# Reading a minibinder interface through its side chains

The target is a peptidase C39-like domain-containing protein: MSKLVYYSQEDARWKNVLYSIRNDKTQTIGTSACGPTSAAMAISTLSGNTVLPTTAATYAIAKGFRTPDNGTSWGYFGSIAKQYGLICKQTGSLAEVKEALGAGKLVIASMGKGHFTGGGHYVLLVGINTEKGIAWIDVYDPNHDNTKYGSDGLINQGIRNDGKVTAKETVFKNEAKQYWIFSKLVKEEPEMKKADADGIIAYLKLAHGFAKTVAEKKEIGRLADTVREASGQAKQNG

The starting design is an 80-residue minibinder: SLVEMAEELYKIVMSGKYSAGEKLEAIREFKEIVRREAEKGDPKVQLAYGLAKGILYFFYKGDFEAVRMLLKLLIIILSQ

Structure prediction before any mutation:
């Protein structure tokens, strides 16, 4: 199971990086890139590639998904998922979302006016716990200010400003506009099994003996050790 | 033929023209093709299947030098 990745859009590393198609300095990752930041979290969690909010935001601009004034358009998520070898399904169904979360998938939600935003915001849904027929959904909010949700008991905001909260399903029923379900194209992470590694290594030993140059011999030796380590075996070359 | 497919896979994977997702999909498609052929029992094709699994693994981990070298080895083995 992949470890969950959290990014705040307000992280000092990128909060002031421009996210604008008209060079508007008020449009930065920190102010405007909740969509790309949510996608970066989903992709980094699911794909085995580290994708920072800067990379995700650059993709949105390069492919035409950054609107002039209204954040990131809805076509973005399917596009960037495909770029990183993930499955993305767009849906309006909270029932589908709950099923997907229960299956270990991740979901980006576009939220309308309510607990998460005054007008529009993207968040990542990372888990679900159902008790007495009511689902509580685990949320990674790219805006890490946990104090903004109010006090009506529908959000469990924790005690830290870390963007990690739990929300009753009714919040999404009443406030979500659309969802994107992200999952791996590959059901499990690939594994280097010892038997496969042994076959590759055996051929590499033969190839090492017949290599034409010192550089080729070194490359073959490095590859053999890389394959050994990938399968839990000790290195044998310097 | 398997060798022609492996050569096309090399071109796709090593090209700057394709997304990481398109490259991953090409690797998966090739791996499935060679898996089915390996069921026929040819030791050369069985090794090629192991190489395809290795290529997928290292592509996923981001070790693209390992991917390149394994792709070259794959083509060599299938050319024999």
């Amino acid at each position: 199971m992949s470890k969950l990745v959290y990014y705040s859009q307000e992280d000092a590393r990128w909060k002031n990086v421009l996210y604008s198609i008209r060079n508007d300095k008020t449009q930065t990752i920190g102010t405007s890139a909740c969509g790309p930041t949510s996608a970066a979290m989903a992709i980094s969690t699911l794909s085995g590639n580290t994708v920072l909010p800067t990379t995700a935001a650059t993709y949105a601009i390069a492919k035409g998904f950054r609107t002039p004034d209204n954040g990131t358009s809805w076509g973005y998520f399917g596009s960037i998922a495909k770029q990183y070898g993930l499955i993305c399904k767009q849906t309006g169904s909270l029932a589908e979302v709950k099923e997907a979360l229960g299956a270990g998938k991740l979901v980006i939600a576009s939220m309308g006016k309510g607990h998460f935003t005054g007008g529009g915001h993207y968040v990542l849904l990372v888990g679900i716990n159902t008790e007495k027929g009511i689902a509580w959904i685990d949320v990674y909010d790219p805006n890490h200010d946990n104090t903004k949700y109010g006090s009506d008991g529908l959000i469990n905001q924790g005690i830290r400003n870390d963007g990690k909260v739990t929300a009753k399903e009714t919040v999404f029923k009443n406030e979500a506009k659309q969802y994107w379900i992200f999952s791996k194209l590959v059901k499990e992470e690939p594994e280097m099994k010892k038997a496969d590694a042994d076959g590759i290594i055996a051929y590499l030993k033969l190839a090492h003996g017949f290599a034409k140059t010192v550089a080729e011999k070194k490359e073959i030796g490095r590859l053999a050790d890389t394959v050994r380590e990938a399968s839990g075996q000790a290195k044998q070359n310097g | 033929s398997l060798v022609e497919m492996a050569e096309e896979l090399y071109k796709i994977v090593m090209s700057g023209k394709y997304s990481a997702g398109e490259k991953l999909e090409a690797i998966r498609e090739f791996k499935e093709i060679v898996r089915r052929e390996a069921e026929k029992g040819d030791p050369k094709v069985q090794l090629a299947y192991g190489l395809a699994k290795g290529i997928l693994y290292f592509f996923y981990k981001g070790d693209f030098e390992a991917v390149r070298m394994l792709l070259k080895l794959l083509i060599i083995i299938l050319s024999q």

The site centres on a helical part of the target, where I200, Y203, L223 and V227 offer a largely nonpolar surface, with acidic D196 and E219 nearby. A loop spanning L185 to M192 extends it. Below, residues numbered above 80 belong to the target, and the rest to the binder.

All structures and binding outcomes here are computational estimates, and none has been measured. Each candidate is compared with the parent sequence, the best design so far, and only improvements carry forward.

## Candidate 1

Is A20→L with I76→A an upgrade?

Prediction: No, more of a sidegrade.

On helix 2, A20 has no consistent partner, while leucine meets target Q83 and Y84 and forms a backbone hydrogen bond with Q83. On helix 4, position 76 only grazes Y203 either way. The added contacts bring no net benefit, so neither substitution is kept.

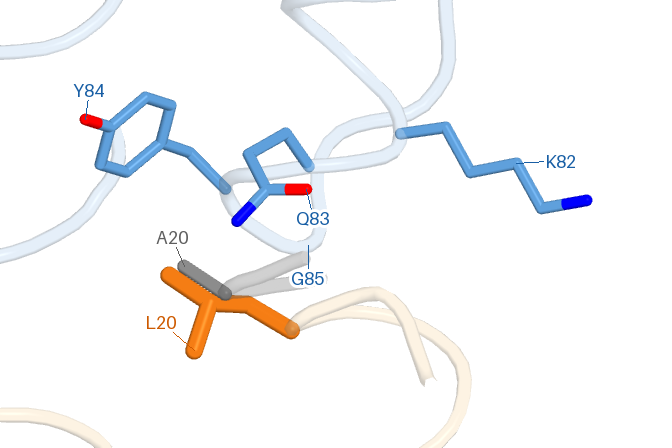
A20→L near target Q83 and Y84, with the old side chain gray, the new one orange and target residues blue. In every panel, a dashed line is a polar contact in that particular model; the discussion ignores those that don't recur across predictions.

## Candidate 2

Does Y57→M strengthen, weaken or preserve binding?

Prediction: Weakens it greatly, by this estimate.

Y57, on helix 3, lies against target P190, E191, M192 and A230. With methionine, the binder cannot be placed reliably, so its new contacts are unknown. A thin, flexible chain probably cannot replace a broad ring spanning loop and helix.

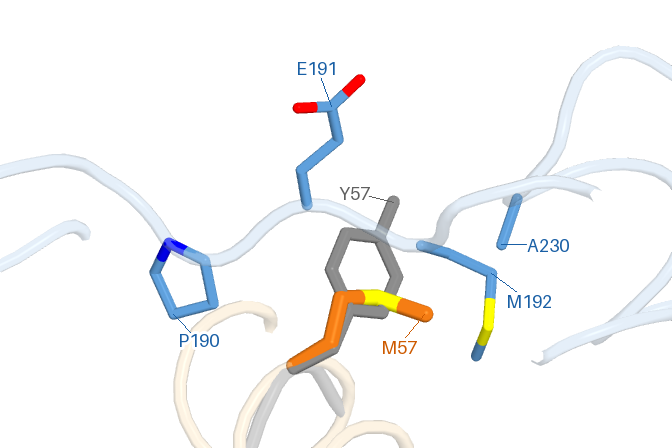
Y57→M laid onto the parent's pose, beside target P190, E191, M192 and A230.

## Candidate 3

G50→K would impair recognition of the target. True?

Prediction: Not true; recognition is expected to improve.

Glycine on helix 3 scarcely reaches target D196 and I200. Lysine rests against D196, plausibly helping by adding surface and positive charge beside an acidic residue. K50 joins the parent sequence.

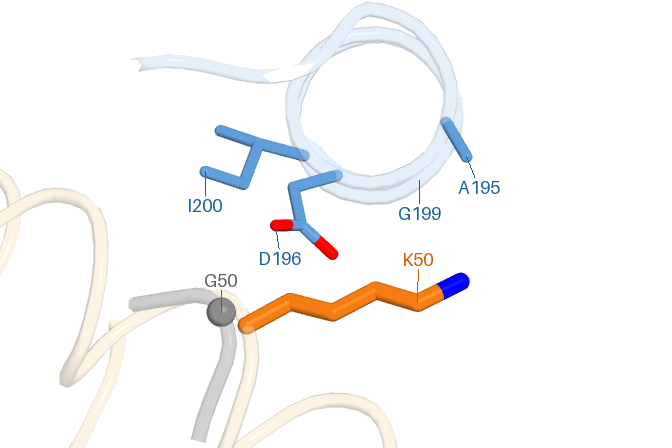
G50→K beside target D196 and I200.

## Candidate 4

Is the Y60→L variant likely to gain or lose affinity?

Prediction: Likely to lose affinity.

In this parent, Y60 on helix 3 hydrogen-bonds to target K184 and leans on E189 and P190. Leucine, shorter and without a hydroxyl, retains only P190. Reduced coverage of the loop may explain the loss, though binder R68 also loses its salt bridge to E219.

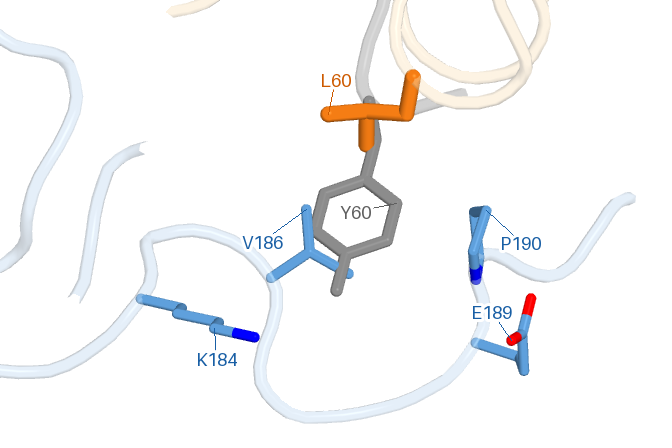
Y60→L near target K184, E189 and P190.

## Candidate 5

Would L73→F help or hurt the interaction?

Prediction: It should help.

From helix 4, leucine engages only target Y203. Phenylalanine also reaches L204, A207, I220 and L223, while binder M69 picks up I220. The larger ring appears to fill a hydrophobic hollow between target helices. F73 is carried forward.

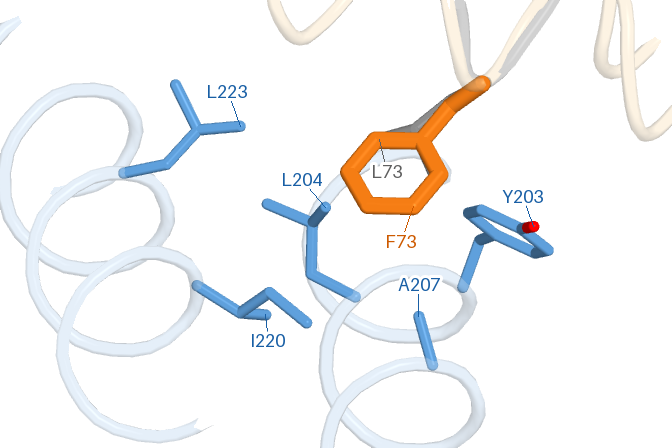
L73→F among target Y203, L204, A207, I220 and L223.

## Candidate 6

Is L51→M with F73→M something I'd regret ordering, binding-wise?

Prediction: Not really; modelled binding is about the same.

At 51, on helix 3, methionine keeps target I200 and adds Y203. At 73, it keeps Y203, L204 and L223 but gives up A207 and I220. Binder Y60 also gains a hydrogen bond to E189. Gains may offset losses, but the pair cannot be separated. The parent sequence stands.

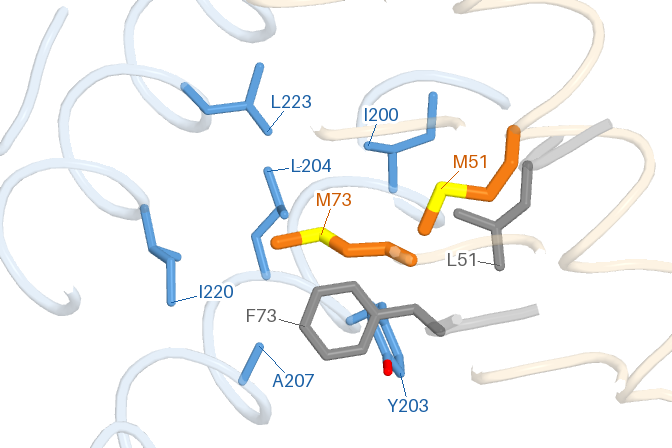
F73→M and L51→M around target I200, Y203 and L223.

## Candidate 7

Is E25→V with Y60→M an upgrade?

Prediction: No, a downgrade.

Position 25, on helix 2, only brushes target L185 in either form. Y60 covers V186, E189 and P190, whereas methionine holds just P190. Binder E22 and L24 also lose contact with K82 and L185, respectively. The resemblance to Y60→L points to the missing tyrosine, although E25→V may contribute.

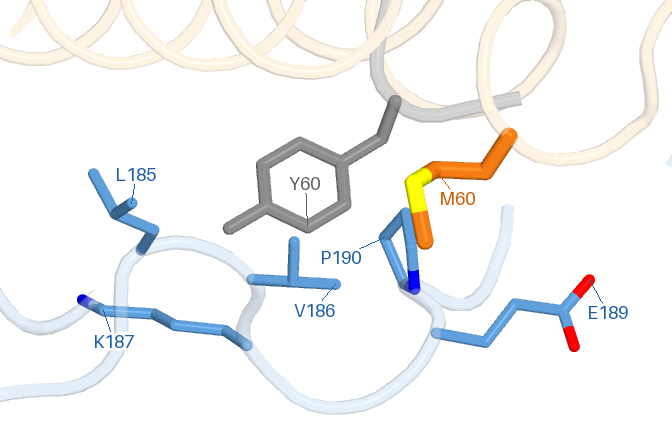
Y60→M beside target V186, E189 and P190.

## Candidate 8

What is the best estimate for L70→A: stronger, weaker or preserved binding?

Prediction: Much weaker, by this estimate.

L70, on helix 4, sits against target L223, which alanine hardly reaches. Nearby contacts shift too: K53 stops packing against D196 and M69 against I220, while L24 gains V186 and K50 gains I200. Trimming the leucine probably leaves a cavity and alters how the binder sits.

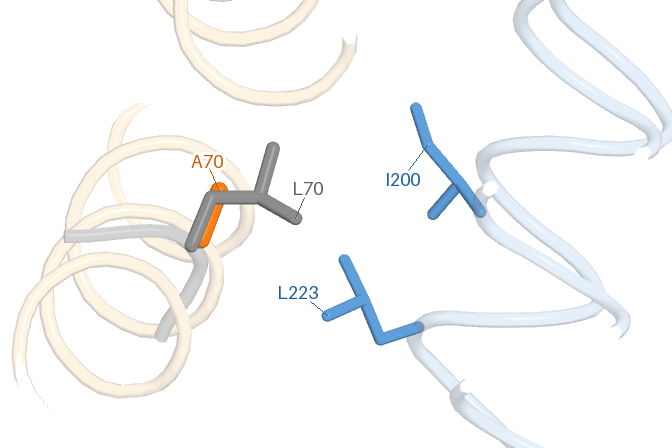
L70→A near target I200 and L223.

## Candidate 9

L51→F with D63→N would impair recognition. True?

Prediction: Not true; computed recognition improves.

Phenylalanine keeps leucine's contact with target I200 and extends to Y203. Loop position 63 skims T226 before and after. Elsewhere, L24 gains V186 and K61 loses a salt bridge to E189. Added aromatic packing is a plausible cause, but neither substitution is tested alone. Both enter the parent sequence.

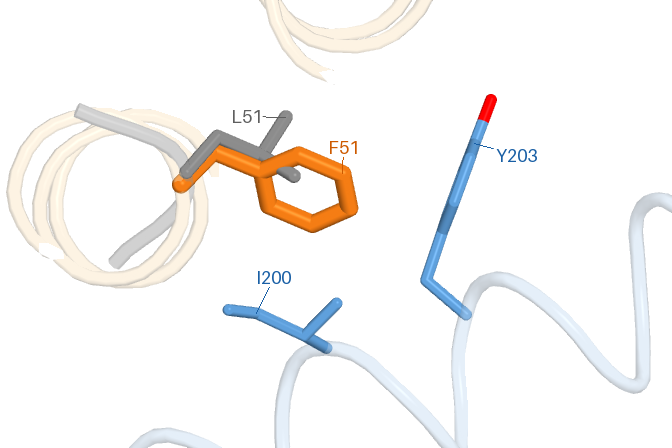
L51→F beside target I200 and Y203.

## Candidate 10

Is I76→Q likely to gain or lose affinity for the target?

Prediction: Likely neither; affinity is expected to hold.

Isoleucine and glutamine both sit at the fringe of target Y203, so a polar side chain probably has little packing to disturb. Binder L24 slips off V186 at no evident cost.

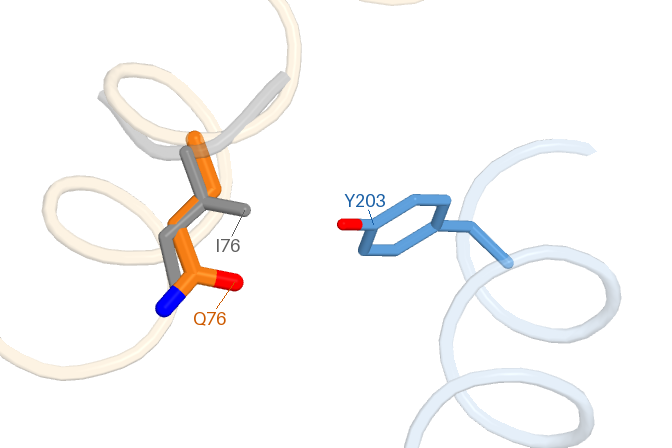
I76→Q near target Y203.

## Candidate 11

Would F58→M help or hurt the interaction?

Prediction: Neither, really.

F58, on helix 3, touches target M192, T226, V227 and A230. Methionine retains T226 and V227, and L24 again loses V186. The remaining nonpolar contact seems sufficient, in sharp contrast to methionine at neighbouring position 57.

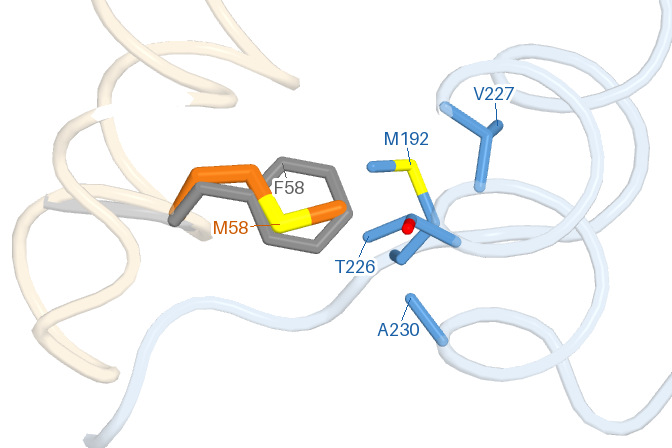
F58→M among target M192, T226, V227 and A230.

## Candidate 12

Would I regret ordering M69→G?

Prediction: Not really; predicted binding is essentially unchanged.

M69, on helix 4, lies along target E219 and L223; glycine keeps only a glancing contact with L223. K61 regains its salt bridge to E189, while L24 loses V186. Unlike its neighbour L70, this side chain appears dispensable.

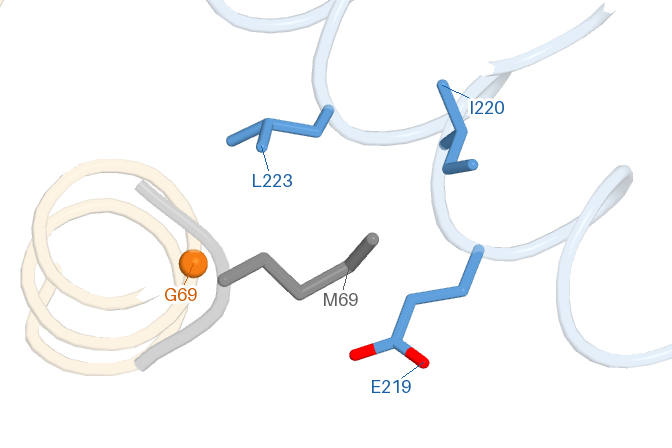
M69→G near target E219, I220 and L223.

## Candidate 13

Is I76→R an upgrade?

Prediction: No, a sidegrade.

Arginine grazes target Y203, as isoleucine does, and just reaches E216. The opposite charges form no salt bridge, which may be why the added charge earns nothing.

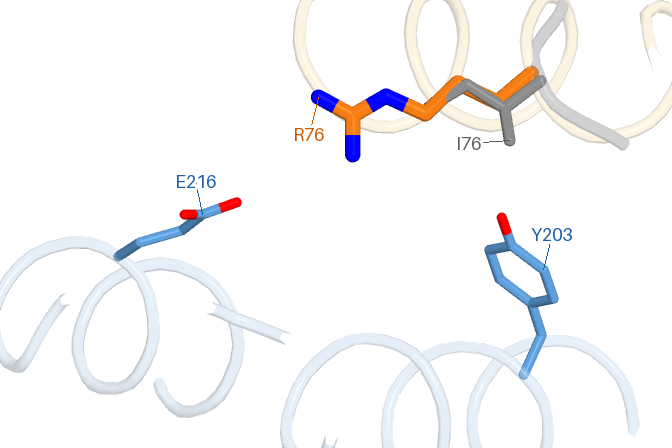
I76→R near target Y203 and E216.

## Candidate 14

Does M69→R strengthen, weaken or preserve binding?

Prediction: Preserves it, by this estimate.

Arginine takes over methionine's contacts with target E219 and L223. Binder E65 no longer crowds the like-charged E219, but R68 loses its salt bridge there. These effects may cancel, and the glycine result already suggests an undemanding position.

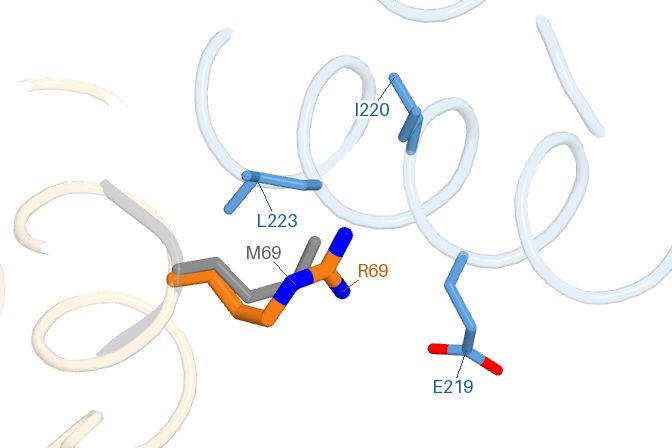
M69→R beside target E219, I220 and L223.

## Candidate 15

G54→L would impair recognition of the target. True?

Prediction: True, modelled recognition is impaired.

Glycine on helix 3 makes only faint contact with target M192 and I200. Leucine presses against both, plus D196 and V227, while K50 gains a salt bridge to D196 and contact with I200. These gains do not explain the decline; perhaps the space is too tight for leucine.

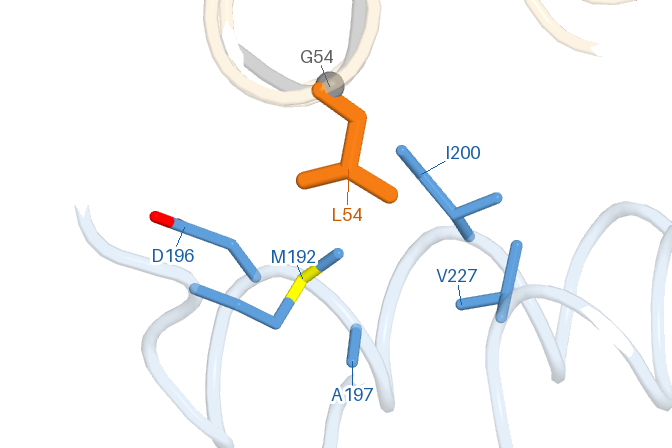
G54→L among target M192, D196, I200 and V227.

## Candidate 16

Is the G21→A variant likely to gain or lose affinity?

Prediction: Likely neither; computed affinity holds.

Glycine on helix 2 lies just within reach of target K82, G85 and L185. Alanine settles against G85, apparently too small an addition to matter.

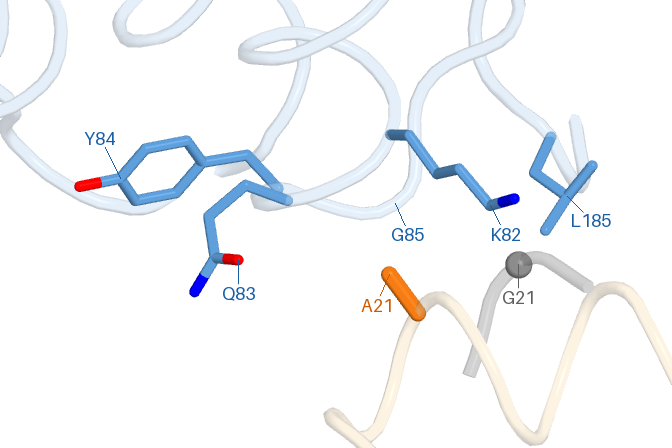
G21→A near target K82, G85 and L185.

## Candidate 17

Would N63→V with E65→S help or hurt the interaction?

Prediction: Neither, really.

Valine, like asparagine, only skims target T226. Serine at 65, on helix 4, removes a negative charge near E219 but finds no lasting partner. That repulsion may be mild, perhaps because water screens it. Neither substitution is kept.

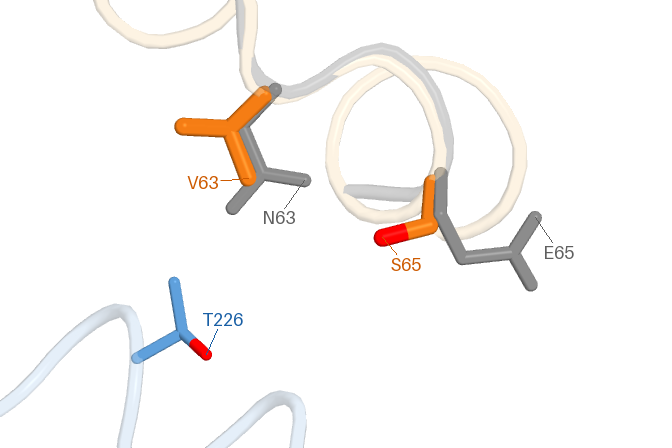
N63→V and E65→S with target T226, the parent binder laid onto the new pose.

## What this target wants

The best design overall carries G50→K, L51→F, D63→N and L73→F: SLVEMAEELYKIVMSGKYSAGEKLEAIREFKEIVRREAEKGDPKVQLAYKFAKGILYFFYKGNFEAVRMLLKFLIIILSQ

It is predicted to bind far better than the start, with a confidently modelled interface.

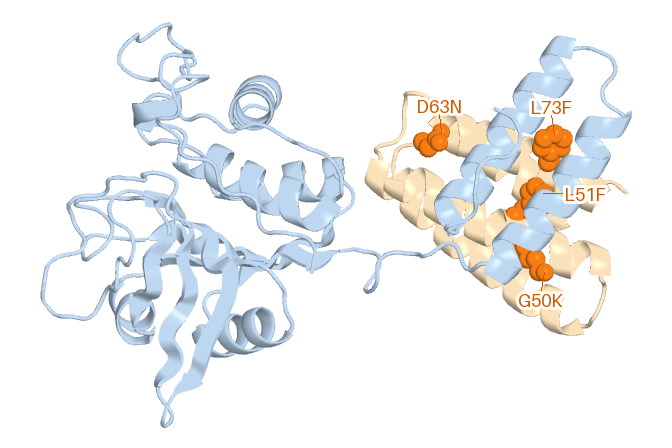
The final complex, with the target pale blue, the binder pale orange and side chains that differ from the start as orange spheres.

The predictions favor a largely hydrophobic face on binder helices 3 and 4. They prefer tyrosines at 57 and 60 against the target loop around P190, leucine at 70 against L223, and phenylalanine over leucine at 73, between Y203 and L223. Lysine at 50 suits acidic D196. Phenylalanine at 51 looks useful beside I200 and Y203, though its gain comes paired with D63→N.

Position 58 accepts methionine, and 69 and 76 tolerate varied chemistry without benefit. The changes to avoid, by these predictions, are swapping either tyrosine for a smaller nonpolar side chain, shortening L70 to alanine, and putting leucine's bulk at G54, even though it adds contacts.